The target is a DUF551 domain-containing protein from an unclassified Mucilaginibacter, and the sequence used here may be just one domain of it. The site centres on a patch of hydrophobic strand residues, bordered by loops and a helix.

Target sequence: MTWISIKEKLPAENQPVLLYNINSDPDTVYGLLDNYLVSALTTKNGQPEWEDHLAAPQSLTNYTHWMPLPEPPRSEDEHARAIQMVADSIVSHHIPNDSRLNEFSFRIIVEGQAYEVSYKKDADGYWAFTRYK

The binder is a 77-residue minibinder that meets this site with two helices.

Starting sequence: GIRRLEAELREIRRQQRAAHRWMRRKHEAYKRSGGGSEDEEEEYIYNIVDYLLAKKPLLRAEHRVQRELAAARARAQ

The two are predicted to dock like this:
């Protein structure tokens, strides 16, 4: 993956891109990854700007680089993504002490509904989310 | 009603905190790798995009509920 400087090339209008500001600290307590934005270039009154989903459009120079959005590894709805995020956030409390096990499951509640989430150990020894039901 | 909207706002904020904890964990893991291999960087970028896209509807929902709650409270006085 390669970052493209906005000084060298702008993306097509209305193309969703990942923006990056090399001049911002990504580790601020109040704004984890505020130096990133998913946005698209738009033109308003002859001036290019970044659409901001939550506020007024941002100045072109608020970000320094862009890249095309990578295709997600698989297409999933927002609900499935939320289930995985909740599961991932607490998985460390459920990893079994028995190192011989290659899979485990536990229950979570998301939006008032119970789900069983499953993890398997990958080839590198990391526990990875595999499915929910 | 006001109580229903307050409960909805608490649930939205709970989901925002869960997403934030998830992304912070991924971010810290990537930083510990010291710049990572190309595969690690690609996975990190996917996680950033997933986080930002999941965060957007939660923030929109928060703003909507906050506006509706303000209107409901104004009518109740």
């Amino acid at each position: 993956m390669t970052w493209i400087s906005i000084k060298e090339k702008l993306p097509a209008e209305n193309q969703p891109v990942l923006l990056y500001n090399i001049n911002s600290d990504p580790d601020t307590v109040y704004g984890l990854l505020d130096n990133y934005l998913v946005s698209a270039l738009t033109t308003k009154n002859g001036q290019p700007e970044w659409e901001d989903h939550l506020a007024a459009p941002q100045s072109l120079t608020n970000y320094t680089h862009w890249m095309p959005l990578p295709e997600p590894p698989r297409s999933e709805d927002e609900h499935a993504r939320a289930i995985q995020m909740v599961a991932d956030s607490i998985v460390s409390h459920h990893i079994p002490n028995d190192s011989r096990l290659n899979e485990f499951s536990f229950r979570i509640i998301v939006e008032g509904q119970a789900y069983e989430v499953s993890y398997k150990k990958d080839a590198d020894g990391y526990w990875a989310f595999t499915r929910y039901k | 009603g006001i109580r229903r909207l307050e409960a909805e706002l608490r649930e939205i904020r709970r989901q925002q905190r869960a997403a934030h904890r998830w992304m912070r964990r991924k971010h810290e893991a990537y930083k510990r790798s010291g710049g990572g291999s190309e595969d690690e960087e690609e996975e990190y970028i996917y996680n950033i995009v997933d986080y930002l896209l999941a965060k957007k509807p939660l923030l929109r929902a928060e703003h909507r509920v906050q506006r509706e709650l303000a209107a409901a409270r104004a009518r109740a006085q």

All structures and binding effects here are computational predictions, and none was measured in an experiment. Each step edits the parent, the best binder so far, and is compared with it.

Step 1. What does L52I do? L52, on binder helix 2, rests against the target's strand residues Y36, L37 and V38.

Result: Computed binding goes down sharply, and the parent stays. The variant cannot be placed reliably on the target. Isoleucine is as hydrophobic as leucine but branches closer to the backbone, so shape is the likely problem.

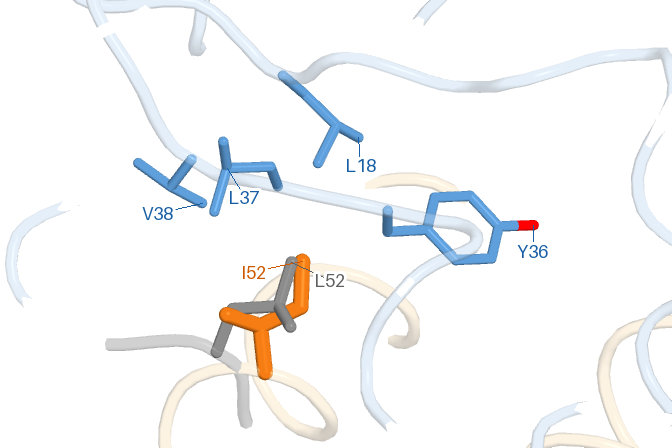
L52I, with the old side chain in gray, the new one in orange and target residues L18, Y36, L37 and V38 in blue. Dashes in these pictures mark polar contacts in a single prediction; the text goes by what most predictions agree on, which may be fewer bonds.

Step 2. How does Y44V fare? Y44, on helix 2, only grazes the target's L33 and Y36.

Result: It ranks far lower, with no dependable binding mode, and is dropped. Such light contacts do not explain so large a loss, though valine's poor helix-forming tendency may contribute.

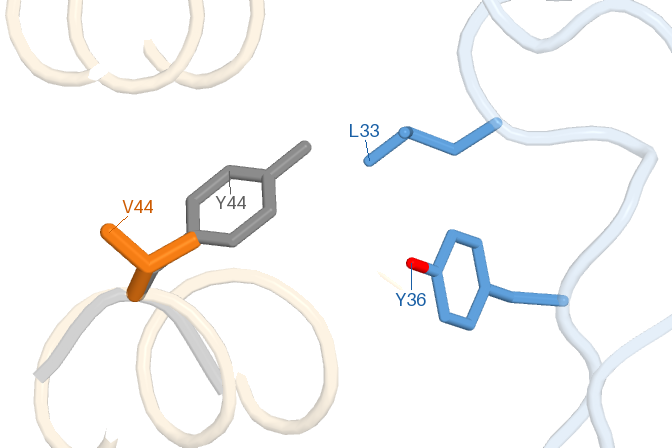
Y44V beside target residues L33 and Y36.

Step 3. What happens with P57N? P57 sits within helix 2 and makes no lasting contact with the target.

Result: Computed binding goes up, and P57N is carried forward. N57 has no consistent partner either, but the binder shifts on the target. Its R24 and K55 gain salt bridges to target D27 and D34 respectively, while its H27 loses a hydrogen bond to target D27. Proline disrupts helices, so removing it plausibly lets helix 2 settle differently.

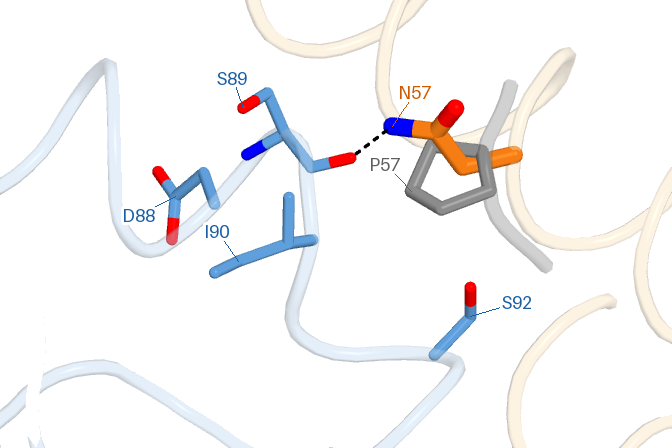
P57N with target residues D88, S89, I90 and S92.

Step 4. What about L52Y? The parent's leucine still lies on target Y36, L37 and V38.

Result: The variant ranks far below the parent and has no convincing placement, so leucine stays. A rigid ring with a polar tip may fit poorly against these strands.

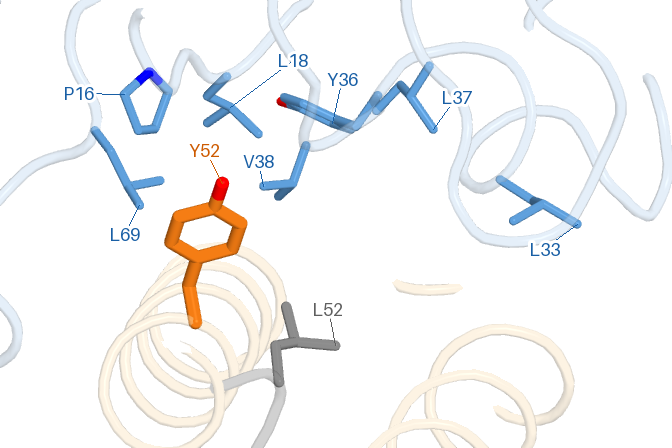
L52Y among target residues including L18, Y36, L37 and V38.

Step 5. Does Y46E change things? Y46, on helix 2, lies against the target's loop prolines P72 and P73 and its helix residue R81.

Result: Computed binding falls steeply, and the edit is discarded. No reliable complex emerges. Glutamate could in principle pair with target R81, but the broad contact between an aromatic ring and the prolines probably matters more.

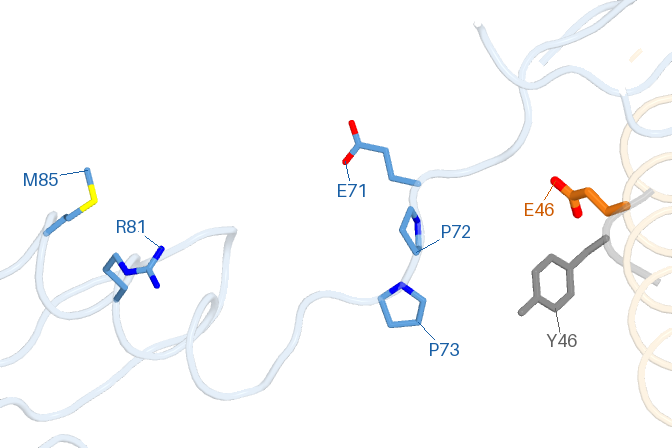
Y46E near target residues E71, P72, P73 and R81.

Step 6. Where does V49K rank? V49, on helix 2, nestles among target L18, L69 and P70.

Result: Far lower, so the parent keeps its valine. The binder's position becomes uncertain, likely because lysine brings a charge into a hydrophobic patch where burying it is costly.

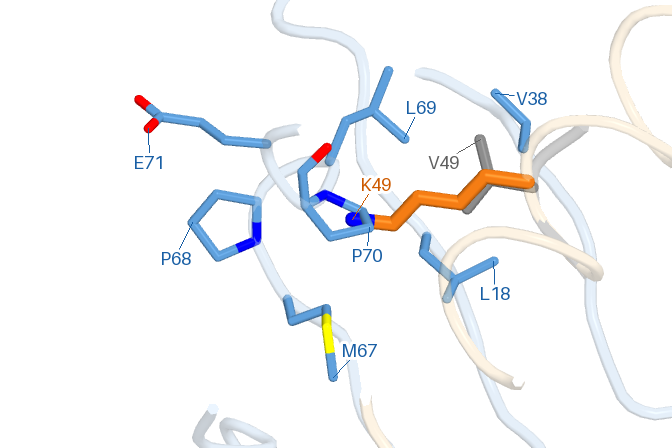
V49K with target residues including L18, V38, L69 and P70.

Step 7. What comes of D50L? D50, the next residue along helix 2, just brushes target M85.

Result: This design ranks higher and becomes the parent. L50 now rests on A82 in the target's helix. Replacing a carboxylate with a hydrocarbon side chain probably suits this nonpolar surface.

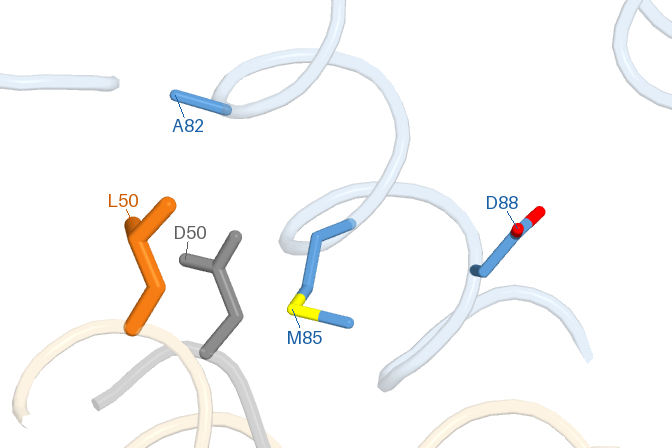
D50L facing target residues A82, M85 and D88.

Step 8. What is the effect of E38H? E38, near the start of helix 2, has no regular partner on the target.

Result: Computed binding is about unchanged, and the parent stays. H38 makes only glancing contact with target M1, which suggests the position is too peripheral to contribute much.

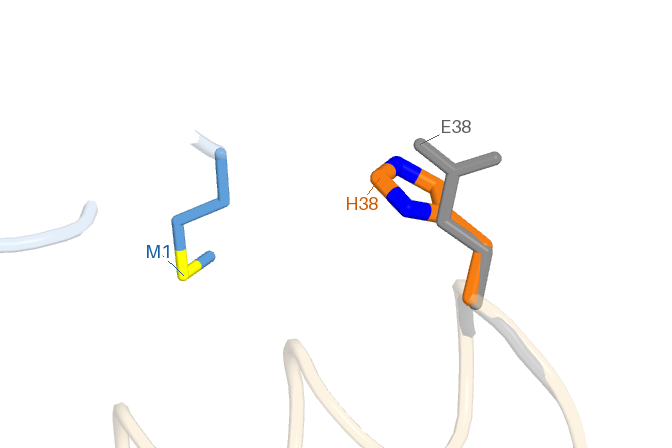
E38H near target residue M1.

Step 9. How does L52W compare? The leucine being replaced covers target Y36, L37 and V38.

Result: It ranks lower and is not kept. W52 retains those contacts, reaches target L54 and hydrogen-bonds to the backbone of target Y36. The binder gains contacts elsewhere too, including a salt bridge from its K31 to target D27, but its L53 comes off target V38. The bulky ring may disturb neighbouring packing, so added contacts need not mean a better fit.

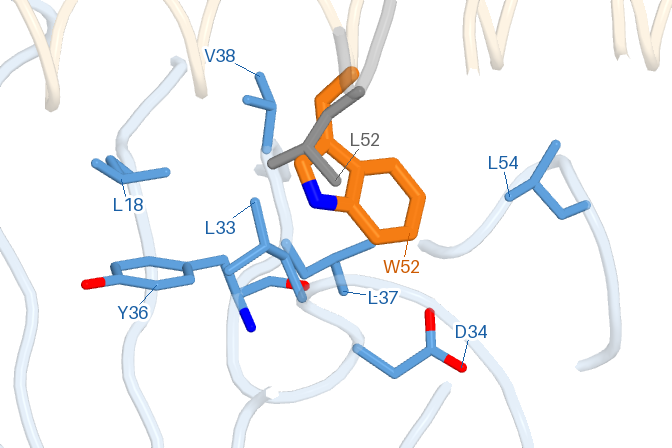
L52W among target residues including Y36, L37, V38 and L54.

Step 10. What do E11Q and E42H do together? E11, on helix 1, touches target I95, while E42, on helix 2, touches target M1.

Result: Computed binding goes up, and both edits join the parent. Each position keeps its old contact. Q11 also lies against target W127 and hydrogen-bonds to its backbone, H42 hydrogen-bonds to the backbone of target E71, and binder R14 gains a salt bridge to target D122. Both new side chains can donate hydrogen bonds, which charged glutamate cannot. That may be the benefit, but neither edit can be credited alone.

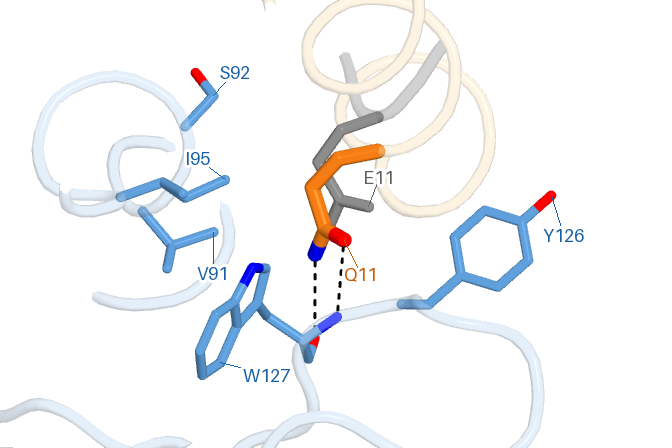
E11Q with target residues including I95, Y126 and W127.

Step 11. What follows from M23F? M23, on helix 1, lies across the target's loop leucines L32 and L33.

Result: Computed binding goes down, so methionine remains. F23 holds on to target L33 but leaves L32. Binder R24 loses its salt bridge to target D27 and its contact with target L32, and binder H27 parts from target P26. New contacts from binder H20 and Y51 apparently fail to compensate. Flexible methionine may follow this loop more closely than a stiff ring can.

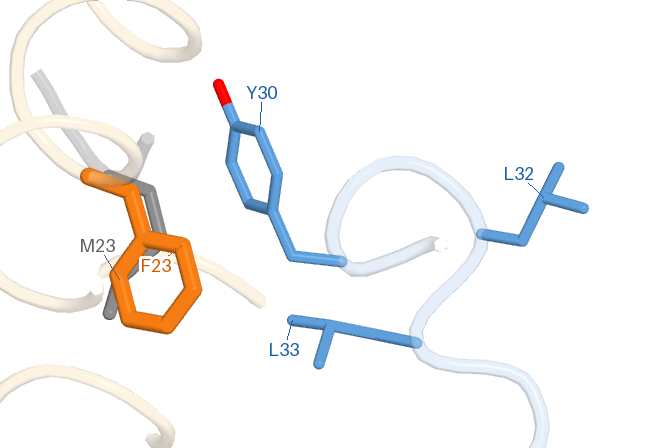
M23F beside target residues Y30, L32 and L33.

Step 12. How does Q11W turn out? Q11 touches target I95 and W127 and hydrogen-bonds to the latter's backbone.

Result: The variant ranks about level with the parent, which keeps Q11. W11 lies on target V91 and S92 instead. Binder A19, W22 and Y46 gain contacts along the target's helix, while binder E8 and I12 leave target S92 and the salt bridge from binder R14 to target D122 disappears. The gains and losses seem to cancel.

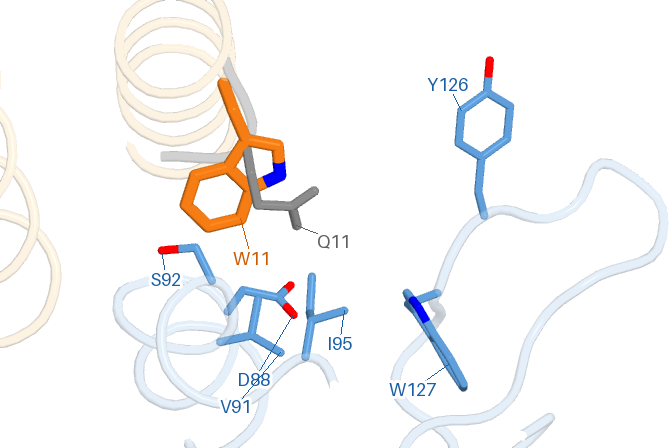
Q11W with target residues including V91, S92, I95 and W127.

Step 13. What does I12L bring? I12, on helix 1, sits against target S92.

Result: Computed binding holds steady, and the edit is left behind. L12 touches the same serine, so this contact appears indifferent to where the side chain branches.

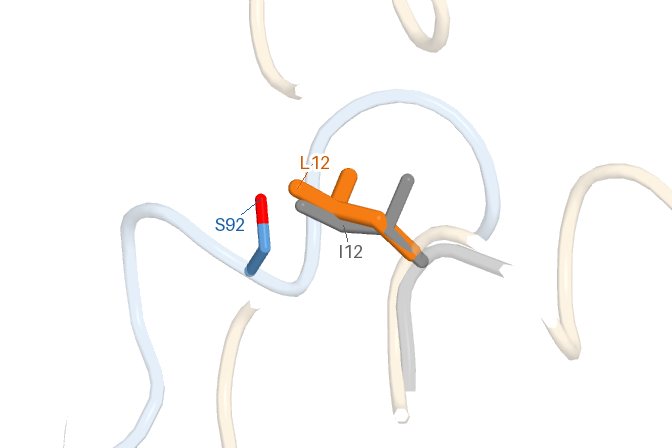
I12L next to target residue S92.

Step 14. What happens with R64Q? R64, far along helix 2, skims target H93.

Result: The ranking hardly moves, and the parent stands. Q64 has no persistent target contact, and binder E8 slips off target S92. Neither lost contact seems to carry much weight.

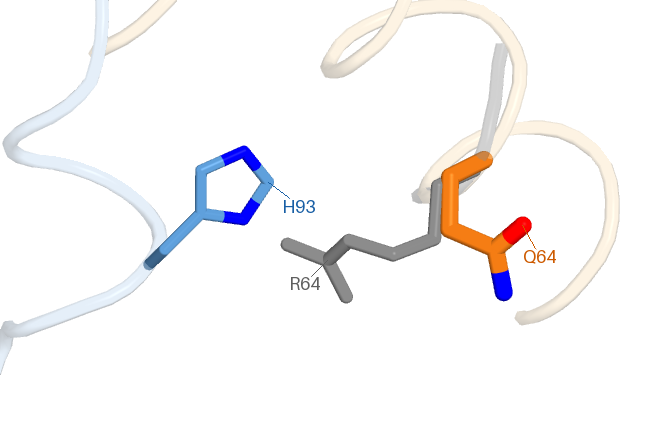
R64Q near target residue H93.

Step 15. How does R60E fare? R60, on helix 2, lightly touches the target's loop residues H53 and L54.

Result: It ranks about the same and is not adopted. E60 rests against target L54. Since even a charge reversal makes little difference, charge is probably unimportant at this spot.

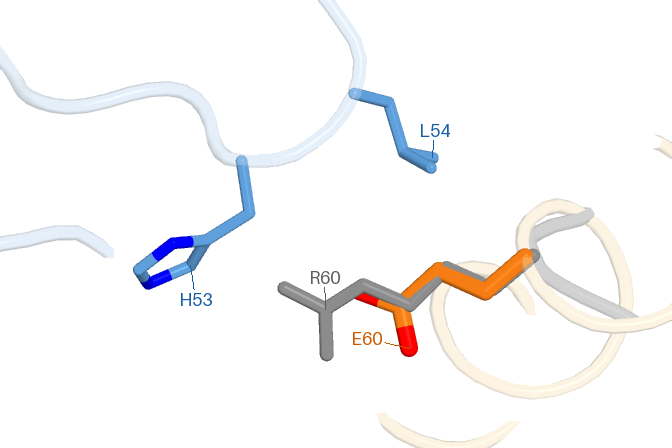
R60E beside target residues H53 and L54.

Step 16. What about E8K? E8, early in helix 1, leans on target S92.

Result: Computed binding goes up, making this the new parent. K8 only grazes target S92 and I95, while the distant binder residue K31 gains a salt bridge to target D27. The local contacts do not explain the gain, though a more positive binder may suit a target with many acidic residues.

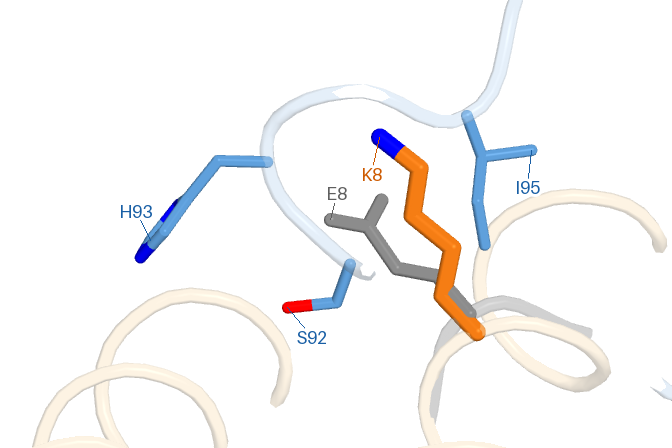
E8K with target residues S92, H93 and I95.

Step 17. Where does L52R rank? L52 continues to sit on target Y36, L37 and V38.

Result: About even with the parent, so leucine is retained. R52 lies along target Y36, hydrogen-bonds to its backbone and forms a salt bridge with target D34. It gives up target L37 and V38, and binder Y46 loses touch with target A82. Arginine's long, flexible chain seems to repay the lost packing with polar bonds at the edge of the patch.

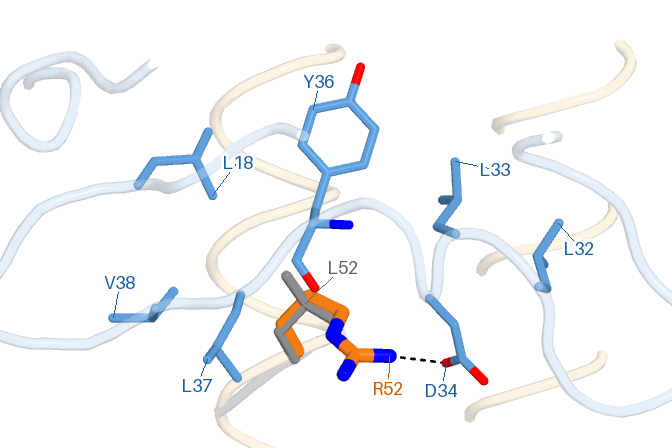
L52R among target residues including D34, Y36, L37 and V38.

Step 18. What does Y46W do? In this parent, Y46 lies against target P70, P72, P73 and A82 and hydrogen-bonds to target E111.

Result: Computed binding stays roughly where it is, and tyrosine remains. W46 keeps the proline contacts but not those with target A82 or E111, and binder K31 loses its salt bridge to target D27. An aromatic face on the prolines looks like the main requirement.

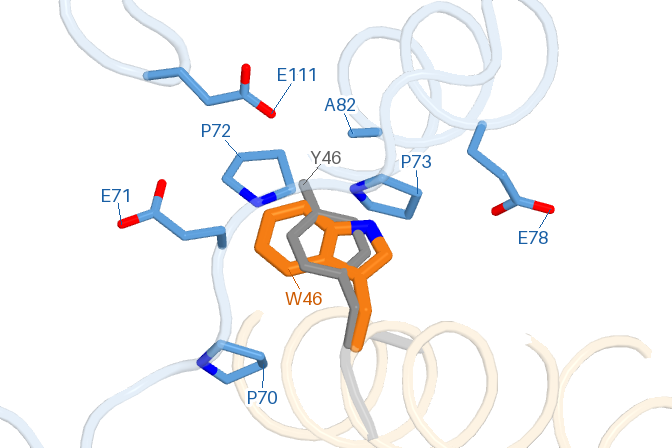
Y46W with target residues including P70, P72, P73, A82 and E111.

Step 19. What comes of pairing R14M with Y46F? R14, on helix 1, touches target Y126 and forms a salt bridge with target D122. Y46 rests on the target's prolines and A82 and hydrogen-bonds to its E111.

Result: The pair ranks alongside the parent, and neither edit is kept. M14 and F46 preserve the packing but lose the polar bonds. Binder R4 gains a hydrogen bond to the backbone of target N97, while binder K31 loses its salt bridge to target D27. Packing may matter most at both edited positions, though the edits could be masking each other's effects.

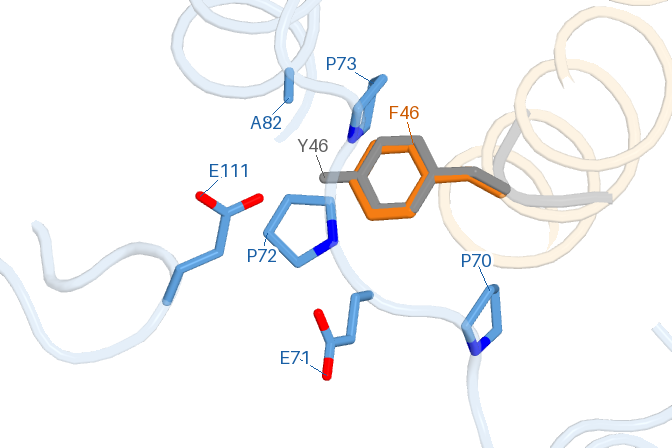
Y46F beside target residues including P70, P72, P73, A82 and E111.

The best design overall is the one made in step 16, carrying E8K, E11Q, E42H, D50L and P57N. It ranks far higher than the starting binder, and its interface is predicted with confidence.

Final sequence: GIRRLEAKLRQIRRQQRAAHRWMRRKHEAYKRSGGGSEDEEHEYIYNIVLYLLAKKNLLRAEHRVQRELAAARARAQ

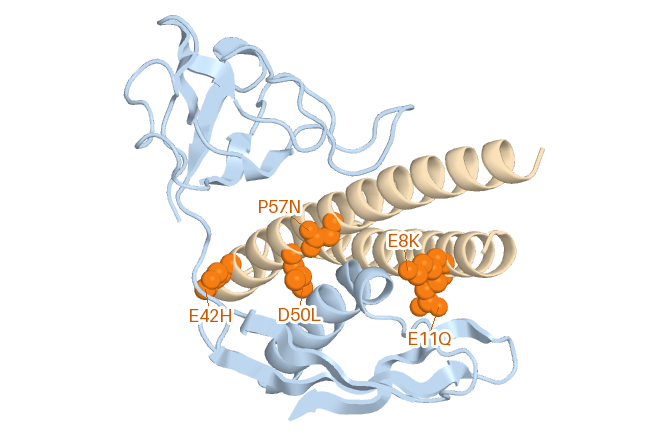
The whole final complex, with the target in pale blue, the binder in pale orange and side chains that differ from the start as orange spheres.

So what does this target want from a binder? The predictions favor a hydrophobic stripe along helix 2. Binder V49 and L52 cover the target's strands, L50 meets target A82 and M85, and Y46 lies on the target's proline-rich loop. Position 46 appears to need an aromatic ring, with some freedom over which one, while 49 and 50 do better with nonpolar side chains than with the charged ones compared here. Position 52 accepts leucine or arginine, both flexible and unbranched near the backbone, although its variants come from different parents and are not strictly comparable.

The predictions also favor a helix 2 without proline at 57. In the final model, binder N57 hydrogen-bonds to target S89 and touches target I90. On helix 1, methionine is preferred to phenylalanine at 23, against target L32 and L33. Around this core, the favored design has Q11 and H42, supported only as a pair, bonding to the target's backbone. It also has lysine at 8, and basic side chains meeting the target's D27, D34, E78 and D122. The edits tried at binder positions 12, 38, 60 and 64 make little difference.

For computed binding, the things to avoid in the binder are glutamate at 46, lysine at 49, valine at 44, isoleucine or a large aromatic ring at 52, and phenylalanine at 23.